User: Which surface does this 70-residue minibinder cover on 6-methylsalicylate decarboxylase from Chaetothyriales?

Target: MPPGLNYGPFVQEFPFDTCRAITSIINSGLLLRTPNVRFLFSHNGGAFPYLADRIGCQHMDNVIVKANDGKTLRELLSTKNVYFDTSISSPMQYPVIKDLGMPVEHLLYATDYPYTMRFDDTTYLEGYNAPKNSGLFSNDDMEKILRLNSLSLFPRLAKLYAAHFS

Starting binder: GRFVFVDSDDDDYDLFRYAFDDARDAVDFALELLERAGLRDADSDDPVIIFHQHDGRFVIIIIFNRDDDR

Modelled complex:
């Protein structure tokens, strides 16, 4: 793979690595075998949403269906423990994510600060602004994305975070 | 200080961090860990497994939700 660019691997290569990670977890059937495990993927799943229909559609979907008790990829995304954080995201990503059936409850702004990633102030604004500027989320949806979903996943860490940060 | 790595003696933090140069290795680790180590059968909590990138590496963070401060 030619480096070809002035960017490090996090610009292009890592989003596809994240896509491969999601695909591998799904193709293994692990979501069904570990129903109490929540899988959180950074950056809206990287390239995965753009490729999801290709990965799960008619010519590829028998791998997923066989590994997941007959469930399709869209059914898994809508009902199982796949979560995305919204860091470094674009408003254009959210129509695809919504169309795939991802619940709003599965989208987290990087307010999980000590656990999901290291961000500066600019990165936090991008993760906030992109879902807001997509126009797809009500005020109630945005409260879930910005705060409530993280508290649901990380009740102890949210408590520790509140106690230890100014 | 906005990100906390927890491999310390501090019992308030149930967080384990693993870094990989290759995402394939990270996924294989997660699959092996969940299949063999019995995380899915743990009594304690609903763990969260985070797939993230940090400092040029693919990072897996495993977080357990504990009920007490031990």
């Amino acid at each position: 793979m030619p480096p070809g660019l002035n960017y490090g691997p996090f610009v292009q290569e890592f989003p596809f690595d994240t896509c491969r990670a999601i695909t591998s977890i799904i193709n293994s059937g692990l979501l069904l075998r570990t129903p109490n495990v929540r899988f959180l993927f950074s950056h809206n799943g990287g390239a995965f949403p753009y490729l999801a229909d290709r990965i799960g559609c008619q010519h590829m979907d028998n791998v997923i269906v066989k590994a997941n008790d007959g469930k399709t990829l869209r059914e898994l995304l809508s009902t199982k423990n796949v979560y995305f954080d919204t860091s470094i995201s674009s408003p254009m990503q959210y129509p695809v994510i919504k169309d795939l059936g991802m619940p709003v409850e599965h989208l987290l702004y990087a307010t999980d600060y000590p656990y999901t990633m290291r961000f500066d102030d600019t990165t936090y604004l991008e993760g906030y602004n992109a879902p807001k500027n997509s126009g797809l989320f009500s005020n109630d949806d945005m409260e879930k994305i910005l705060r409530l979903n993280s508290l649901s996943l990380f009740p102890r860490l949210a408590k520790l975070y509140a106690a230890h940060f100014s | 200080g906005r990100f906390v790595f927890v491999d310390s003696d501090d019992d308030d933090y149930d967080l384990f961090r693993y870094a990989f140069d290759d995402a394939r290795d990270a996924v294989d680790f997660a699959l092996e860990l969940l299949e063999r180590a019995g995380l899915r059968d743990a009594d304690s909590d609903d763990p969260v497994i985070i797939f993230h990138q940090h400092d040029g590496r693919f990072v897996i963070i495993i977080i357990f939700n504990r009920d007490d401060d031990r």

Expert: It covers a strand edge and the neighbouring helices. The binder's second strand pairs with target Arg38, Leu40 and Ser42, while its helix lies across target Ala21, Ile25 and Leu30. However plausible, all structures and outcomes here are computed, not measured.

User: Take the best design so far as the reference. Where is candidate L39Y predicted to stand?

Expert: Level with the reference, which stays. In this loop, leucine grazes target Asn36, whereas tyrosine rests against target Val37, to no evident benefit.

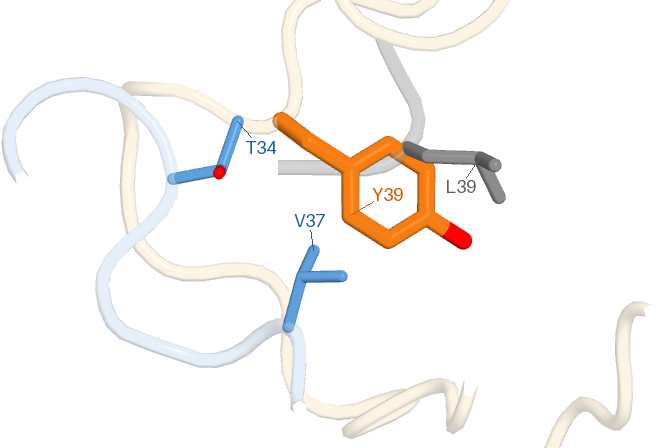
L39Y near target Thr34 and Val37, with the old side chain gray, the new orange and target residues blue. Only one of the repeated predictions is pictured each time, with dashes for its possible hydrogen bonds; a bond that most other predictions lack is treated as absent in the text.

User: Is I63R a predicted upgrade?

Expert: No, a downgrade. Isoleucine on the third strand sits against target Phe154. Arginine cannot be placed reliably, so a mismatch between its charge and this hydrophobic spot is only an inference.

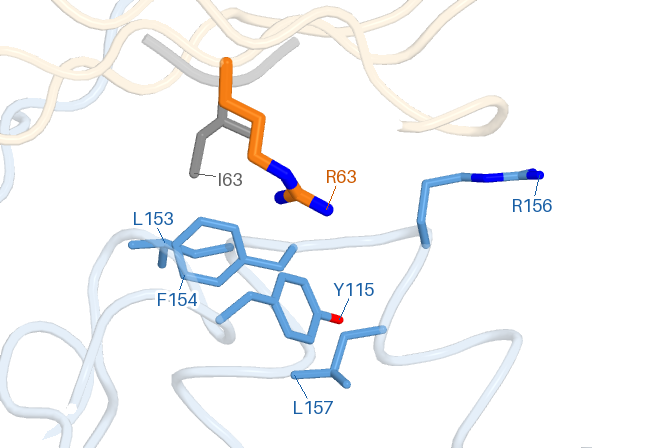
I63R near target Leu153, Phe154 and Arg156.

User: Label A23D with N65K as gain, loss or neutral for predicted binding.

Expert: Loss. The helix's new aspartate forms a salt bridge with target Arg20 but inherits alanine's place against target Asp17, probably causing repulsion. The loop lysine loses asparagine's hydrogen bond to the target Leu153 backbone, and the binder shifts. Either mutation could be responsible.

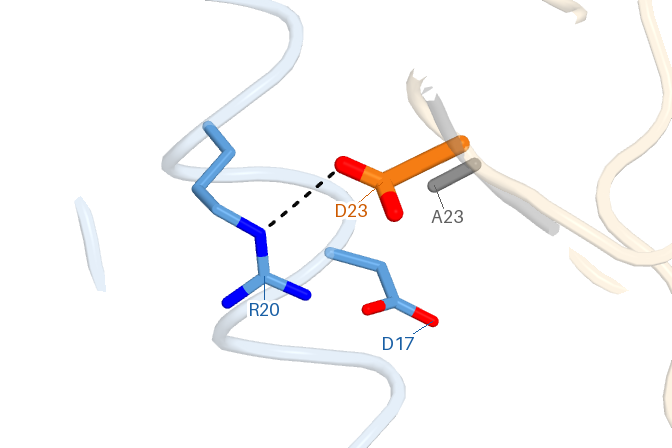
A23D beside target Asp17 and Arg20.

User: Where do the predictions put L15I with Q53H?

Expert: Ahead, making it the new reference. On the second strand, histidine keeps glutamine's contact with target Phe14 but hydrogen-bonds to target Asp17 instead of Thr18 and the Phe14 backbone. On the first strand, either residue 15 touches target Tyr115. Pairing with the carboxylate may outweigh hydrogen bonds lost elsewhere, though neither mutation is tested alone.

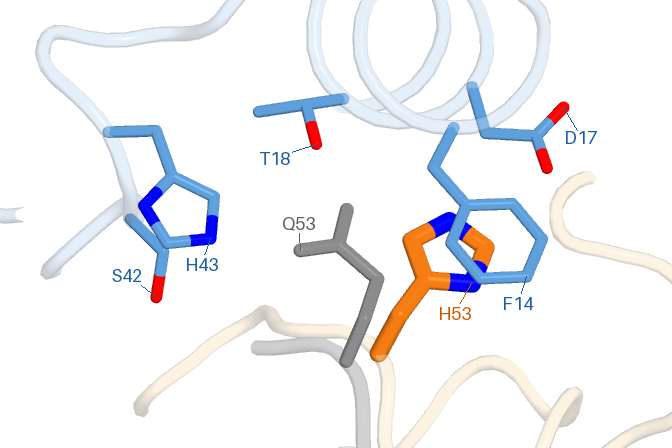
Q53H among target Phe14, Asp17 and Thr18.

User: Is combining R40T, A42P, I49V and N65E an expected upgrade?

Expert: Yes, and all four carry forward. Previously loose loop positions engage: binder Thr40 meets target Arg33, the binder Pro42 backbone bonds to target Asn36, and binder Glu65 settles against target Pro155 and Arg156. Binder Val49 preserves isoleucine's strand contacts, and binder Asp46 gains a salt bridge to target Arg38. The loops may jointly explain the improvement.

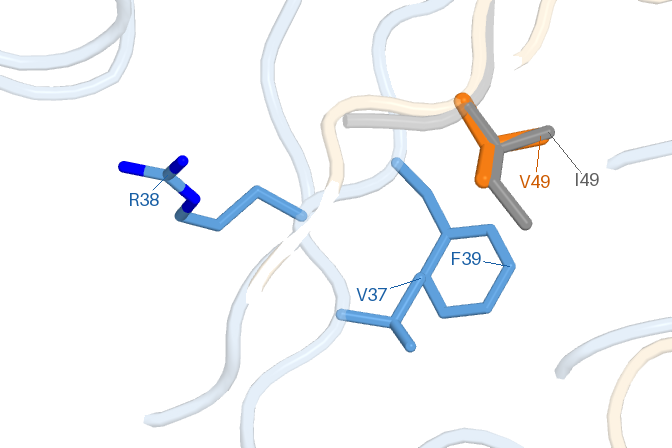
I49V beside target Val37, Arg38 and Phe39.

User: Gain, loss or neutral for V48M?

Expert: A predicted loss. Methionine keeps this strand position's contacts with target Arg38, Leu153 and Phe154 and adds Leu40. However, binder loop contacts with target Arg33, Asn36 and Val37 disappear, suggesting that the longer side chain disturbs the nearby fit.

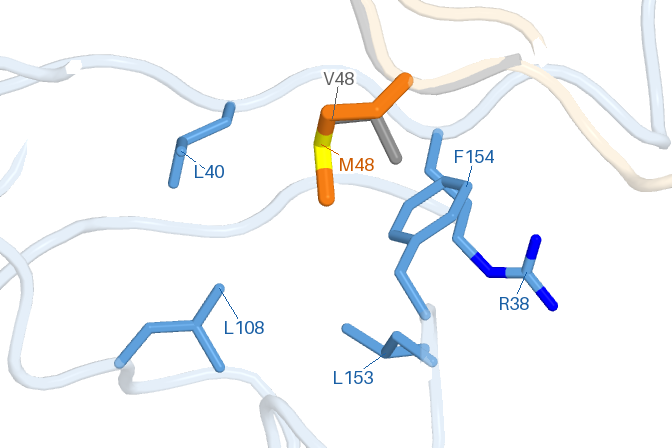
V48M among target Arg38, Leu40, Leu153 and Phe154.

User: Where does the candidate with D43L, P47N, H53W and E65Q stand?

Expert: Far behind the reference, as modelled. Tryptophan reaches target Phe10 but gives up histidine's bond to Asp17. Asparagine loses proline's contact with target Val37, and glutamine loses glutamate's with target Arg156. Leucine's new backbone bond to target Asn36 apparently cannot compensate.

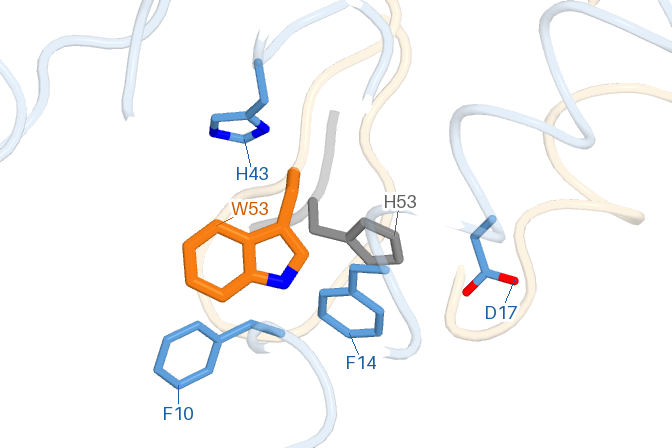
H53W near target Phe10, Phe14 and Asp17.

User: Is L34F with F58V an upgrade?

Expert: No, a large predicted downgrade. On the helix, phenylalanine adds target Thr34 and Val37 to leucine's partners, Leu30 and Phe39, but binder Phe51 loses target Phe39, perhaps through crowding. On the third strand, valine largely abandons the old ring's contacts with target Asp17 and Ala21. Both may hurt.

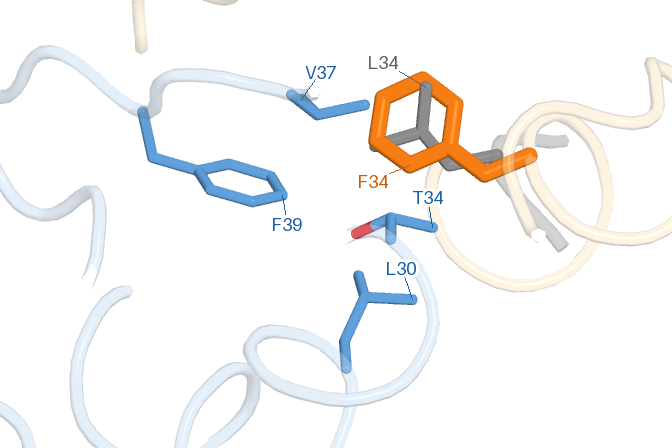
L34F among target Leu30, Thr34, Val37 and Phe39.

User: How would you label P47A for predicted binding?

Expert: Neutral, so proline stays. Alanine loses the ring's contact with target Val37 but extends backbone pairing from target Arg38 to Asn36 as the binder shifts. These effects may cancel.

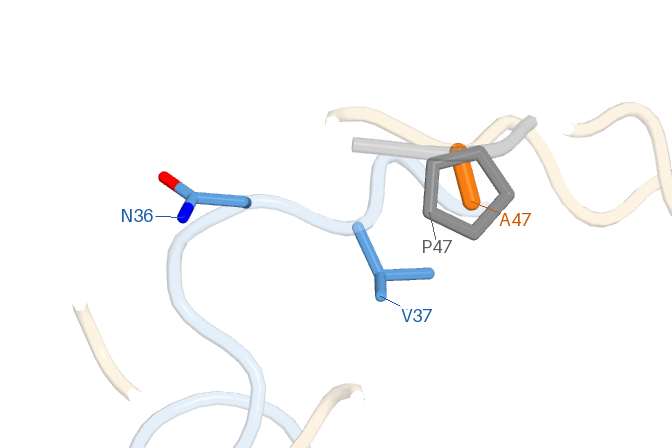
P47A beside target Asn36 and Val37.

User: Where does the combination of A30M, L34T, P47E and I50Y land?

Expert: Behind the reference in the predictions. In the helix, threonine loses leucine's contact with target Phe39, which methionine only brushes. In the strand, glutamate trades target Val37 for backbone pairing with Asn36, while tyrosine leaves target Tyr113 and hydrogen-bonds to Asp85. Thinner hydrophobic packing may be the cost, along with binder Glu35's lost salt bridge to target Arg33.

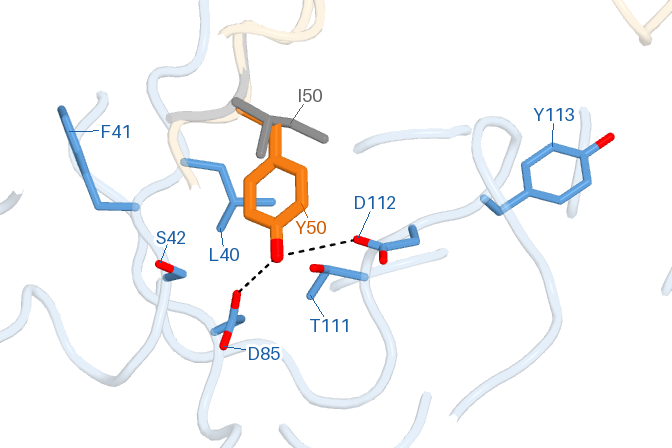
I50Y near target Leu40, Ser42, Asp85 and Tyr113.

User: Do V27N, V49T, I50V and R66K make an upgrade?

Expert: No, a large computed downgrade. Threonine keeps the strand pairing but loses valine's contacts with target Val37 and Phe39, plausibly because its hydroxyl suits them poorly. Binder Val50 falls short of target Tyr113, the helix asparagine adds target Ser24, and the loop lysine loses a faint contact with target Arg156. The binder also moves, further blurring the blame.

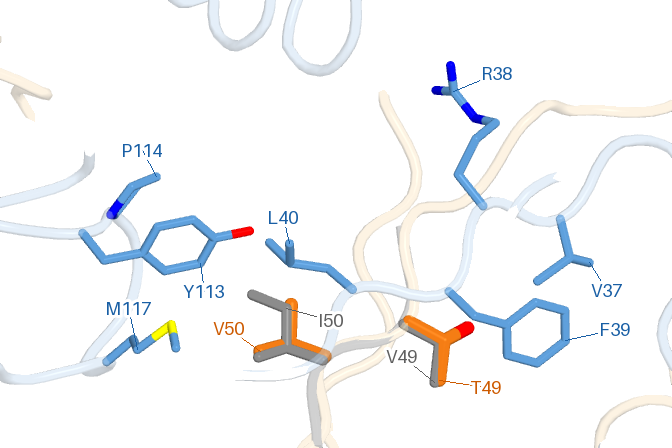
V49T and I50V near target Val37, Phe39, Leu40 and Tyr113.

User: Is L31I a gain, a loss or neutral?

Expert: A predicted gain, and the new reference. Both side chains touch target Ile25 and Leu30, but binder Val27, a helical turn away, now reaches target Ile25 too. Branching closer to the backbone may seat the helix more snugly.

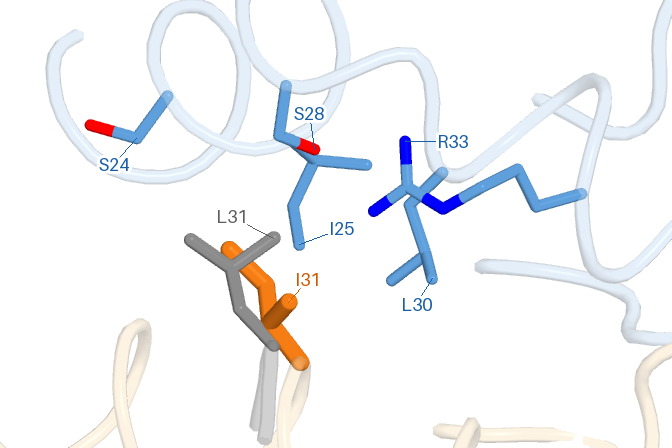
L31I beside target Ile25 and Leu30.

User: Where does L39Y with I61T stand against that reference?

Expert: Predicted to fall behind. Tyrosine touches target Val37 just as leucine now does, while threonine on the third strand drops a marginal contact with target Tyr115. Binder Asp46 also stops leaning on target Arg38. These small changes do not clearly explain the result.

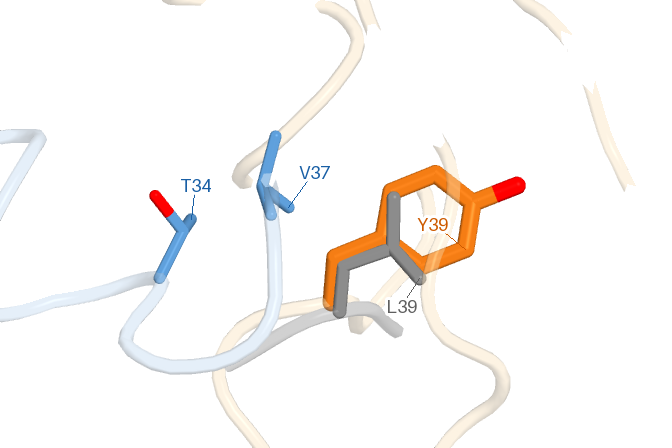
L39Y beside target Thr34 and Val37.

User: Is V27A with E35A an expected upgrade?

Expert: No, a downgrade. Binder Ala27 keeps target Ala21 but cannot reach Ser24 or Ile25, and binder Ala35 forfeits the salt bridge to target Arg33. New contacts elsewhere along the helix seem insufficient to replace them.

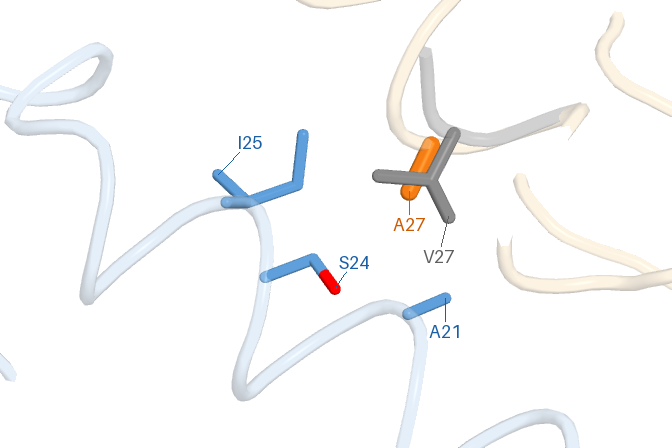
V27A facing target Ala21, Ser24 and Ile25.

User: Label the candidate with A23S, A30L, S44A and P47A.

Expert: A computed gain, so it becomes the reference. Serine hydrogen-bonds to target Asp17, which alanine merely touched, and leucine newly grazes target Ile25 and Phe39. Binder Ala44 retains a backbone bond to target Asn36, and binder Ala47 adds one as the pose adjusts. With P47A neutral alone earlier, serine is a plausible but unproven contributor.

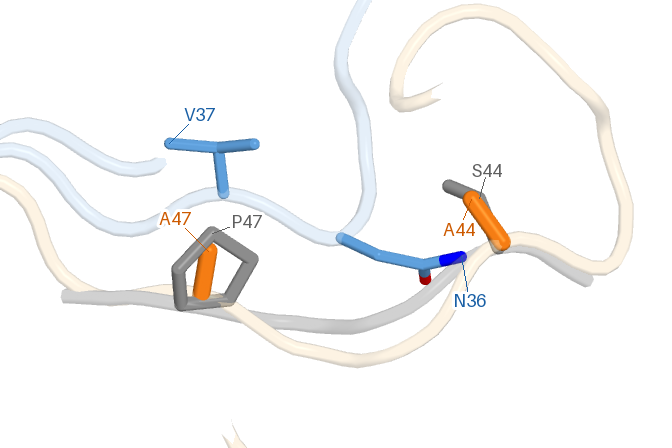
P47A and S44A near target Asn36 and Val37.

User: Where do D12S, Y13W, I63V and E65D together leave predicted binding?

Expert: Level, so the reference stays. In the loops, serine loses a salt bridge to target Arg156, tryptophan trades a bond to that residue's backbone for contact with target Tyr115, and aspartate eases off target Pro155. Valine, like isoleucine, still meets target Phe154.

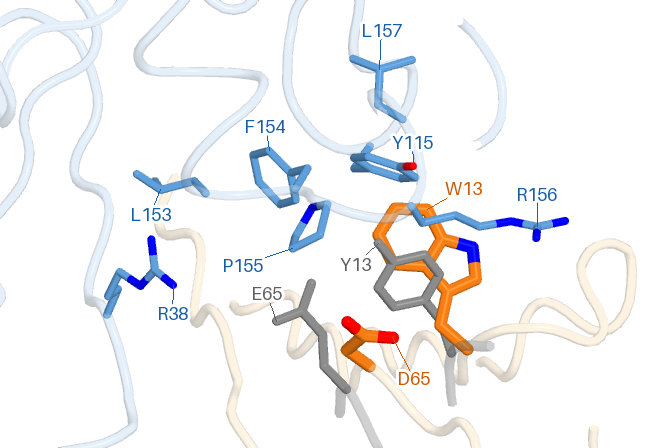
Y13W and E65D near target Tyr115, Pro155 and Arg156.

User: Is combining I15V, D46T, E65D and D68E an upgrade?

Expert: No, more of a predicted sidegrade, and it is not kept. The salt bridge to target Arg156 passes from binder position 68 to 65, probably an even exchange. Binder positions 15 and 46 make little or no contact either way.

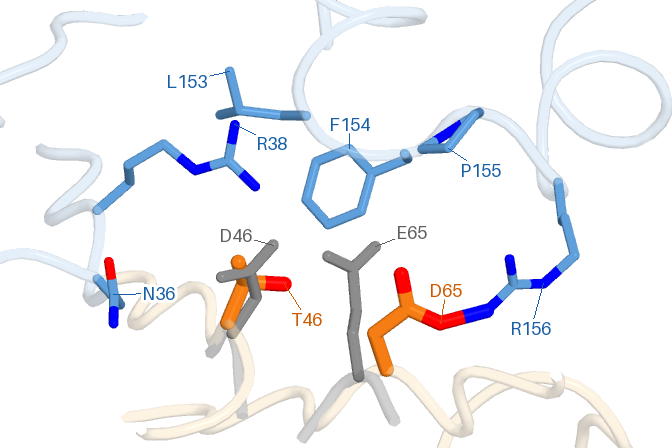
E65D and D46T near target Asn36, Arg38, Pro155 and Arg156.

User: Which design is best overall?

Expert: The one carrying L15I, A23S, A30L, L31I, R40T, A42P, S44A, P47A, I49V, Q53H and N65E. It is predicted to bind far better than the start, with a confidently modelled interface.

Final binder: GRFVFVDSDDDDYDIFRYAFDDSRDAVDFLIELLERAGLTDPDADDAVVIFHHHDGRFVIIIIFERDDDR

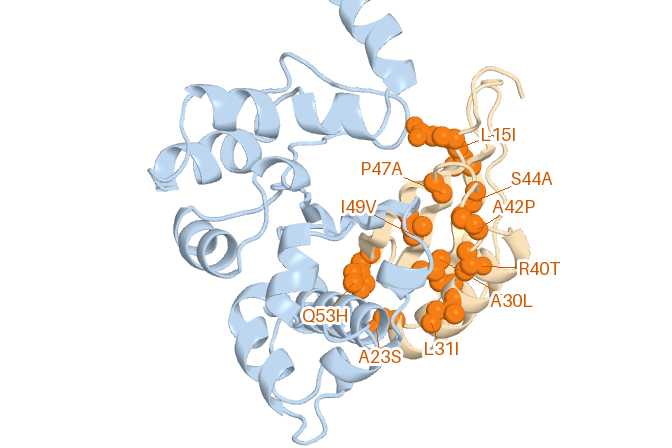
The final complex, with the target pale blue, the binder pale orange and mutated side chains as orange spheres.

User: What does this target want from a binder?

Expert: The predictions favor a strand at binder positions 47 to 51 paired with the target backbone from Asn36 to Ser42. Its side chains are hydrophobic: Val48 against target Phe154, Val49 and Phe51 against target Phe39, and Ile50 against target Leu40. On the binder helix, they favor aliphatic Val27, Ile31 and Leu34, with Glu35 opposite target Arg33.

Near target Asp17, the favored designs offer hydrogen-bond donors, binder Ser23 and His53, and keep binder Phe58 over target Ala21. Target Phe154 suits isoleucine or valine at binder position 63, and target Arg156 has acidic loop partners.

The predictions disfavor binder Met48 and Arg63. Less certainly, because these mutations come in groups, they disfavor an acid at binder position 23, bulkier rings at 34 or 53, and shrinking the central hydrophobic side chains or making them polar.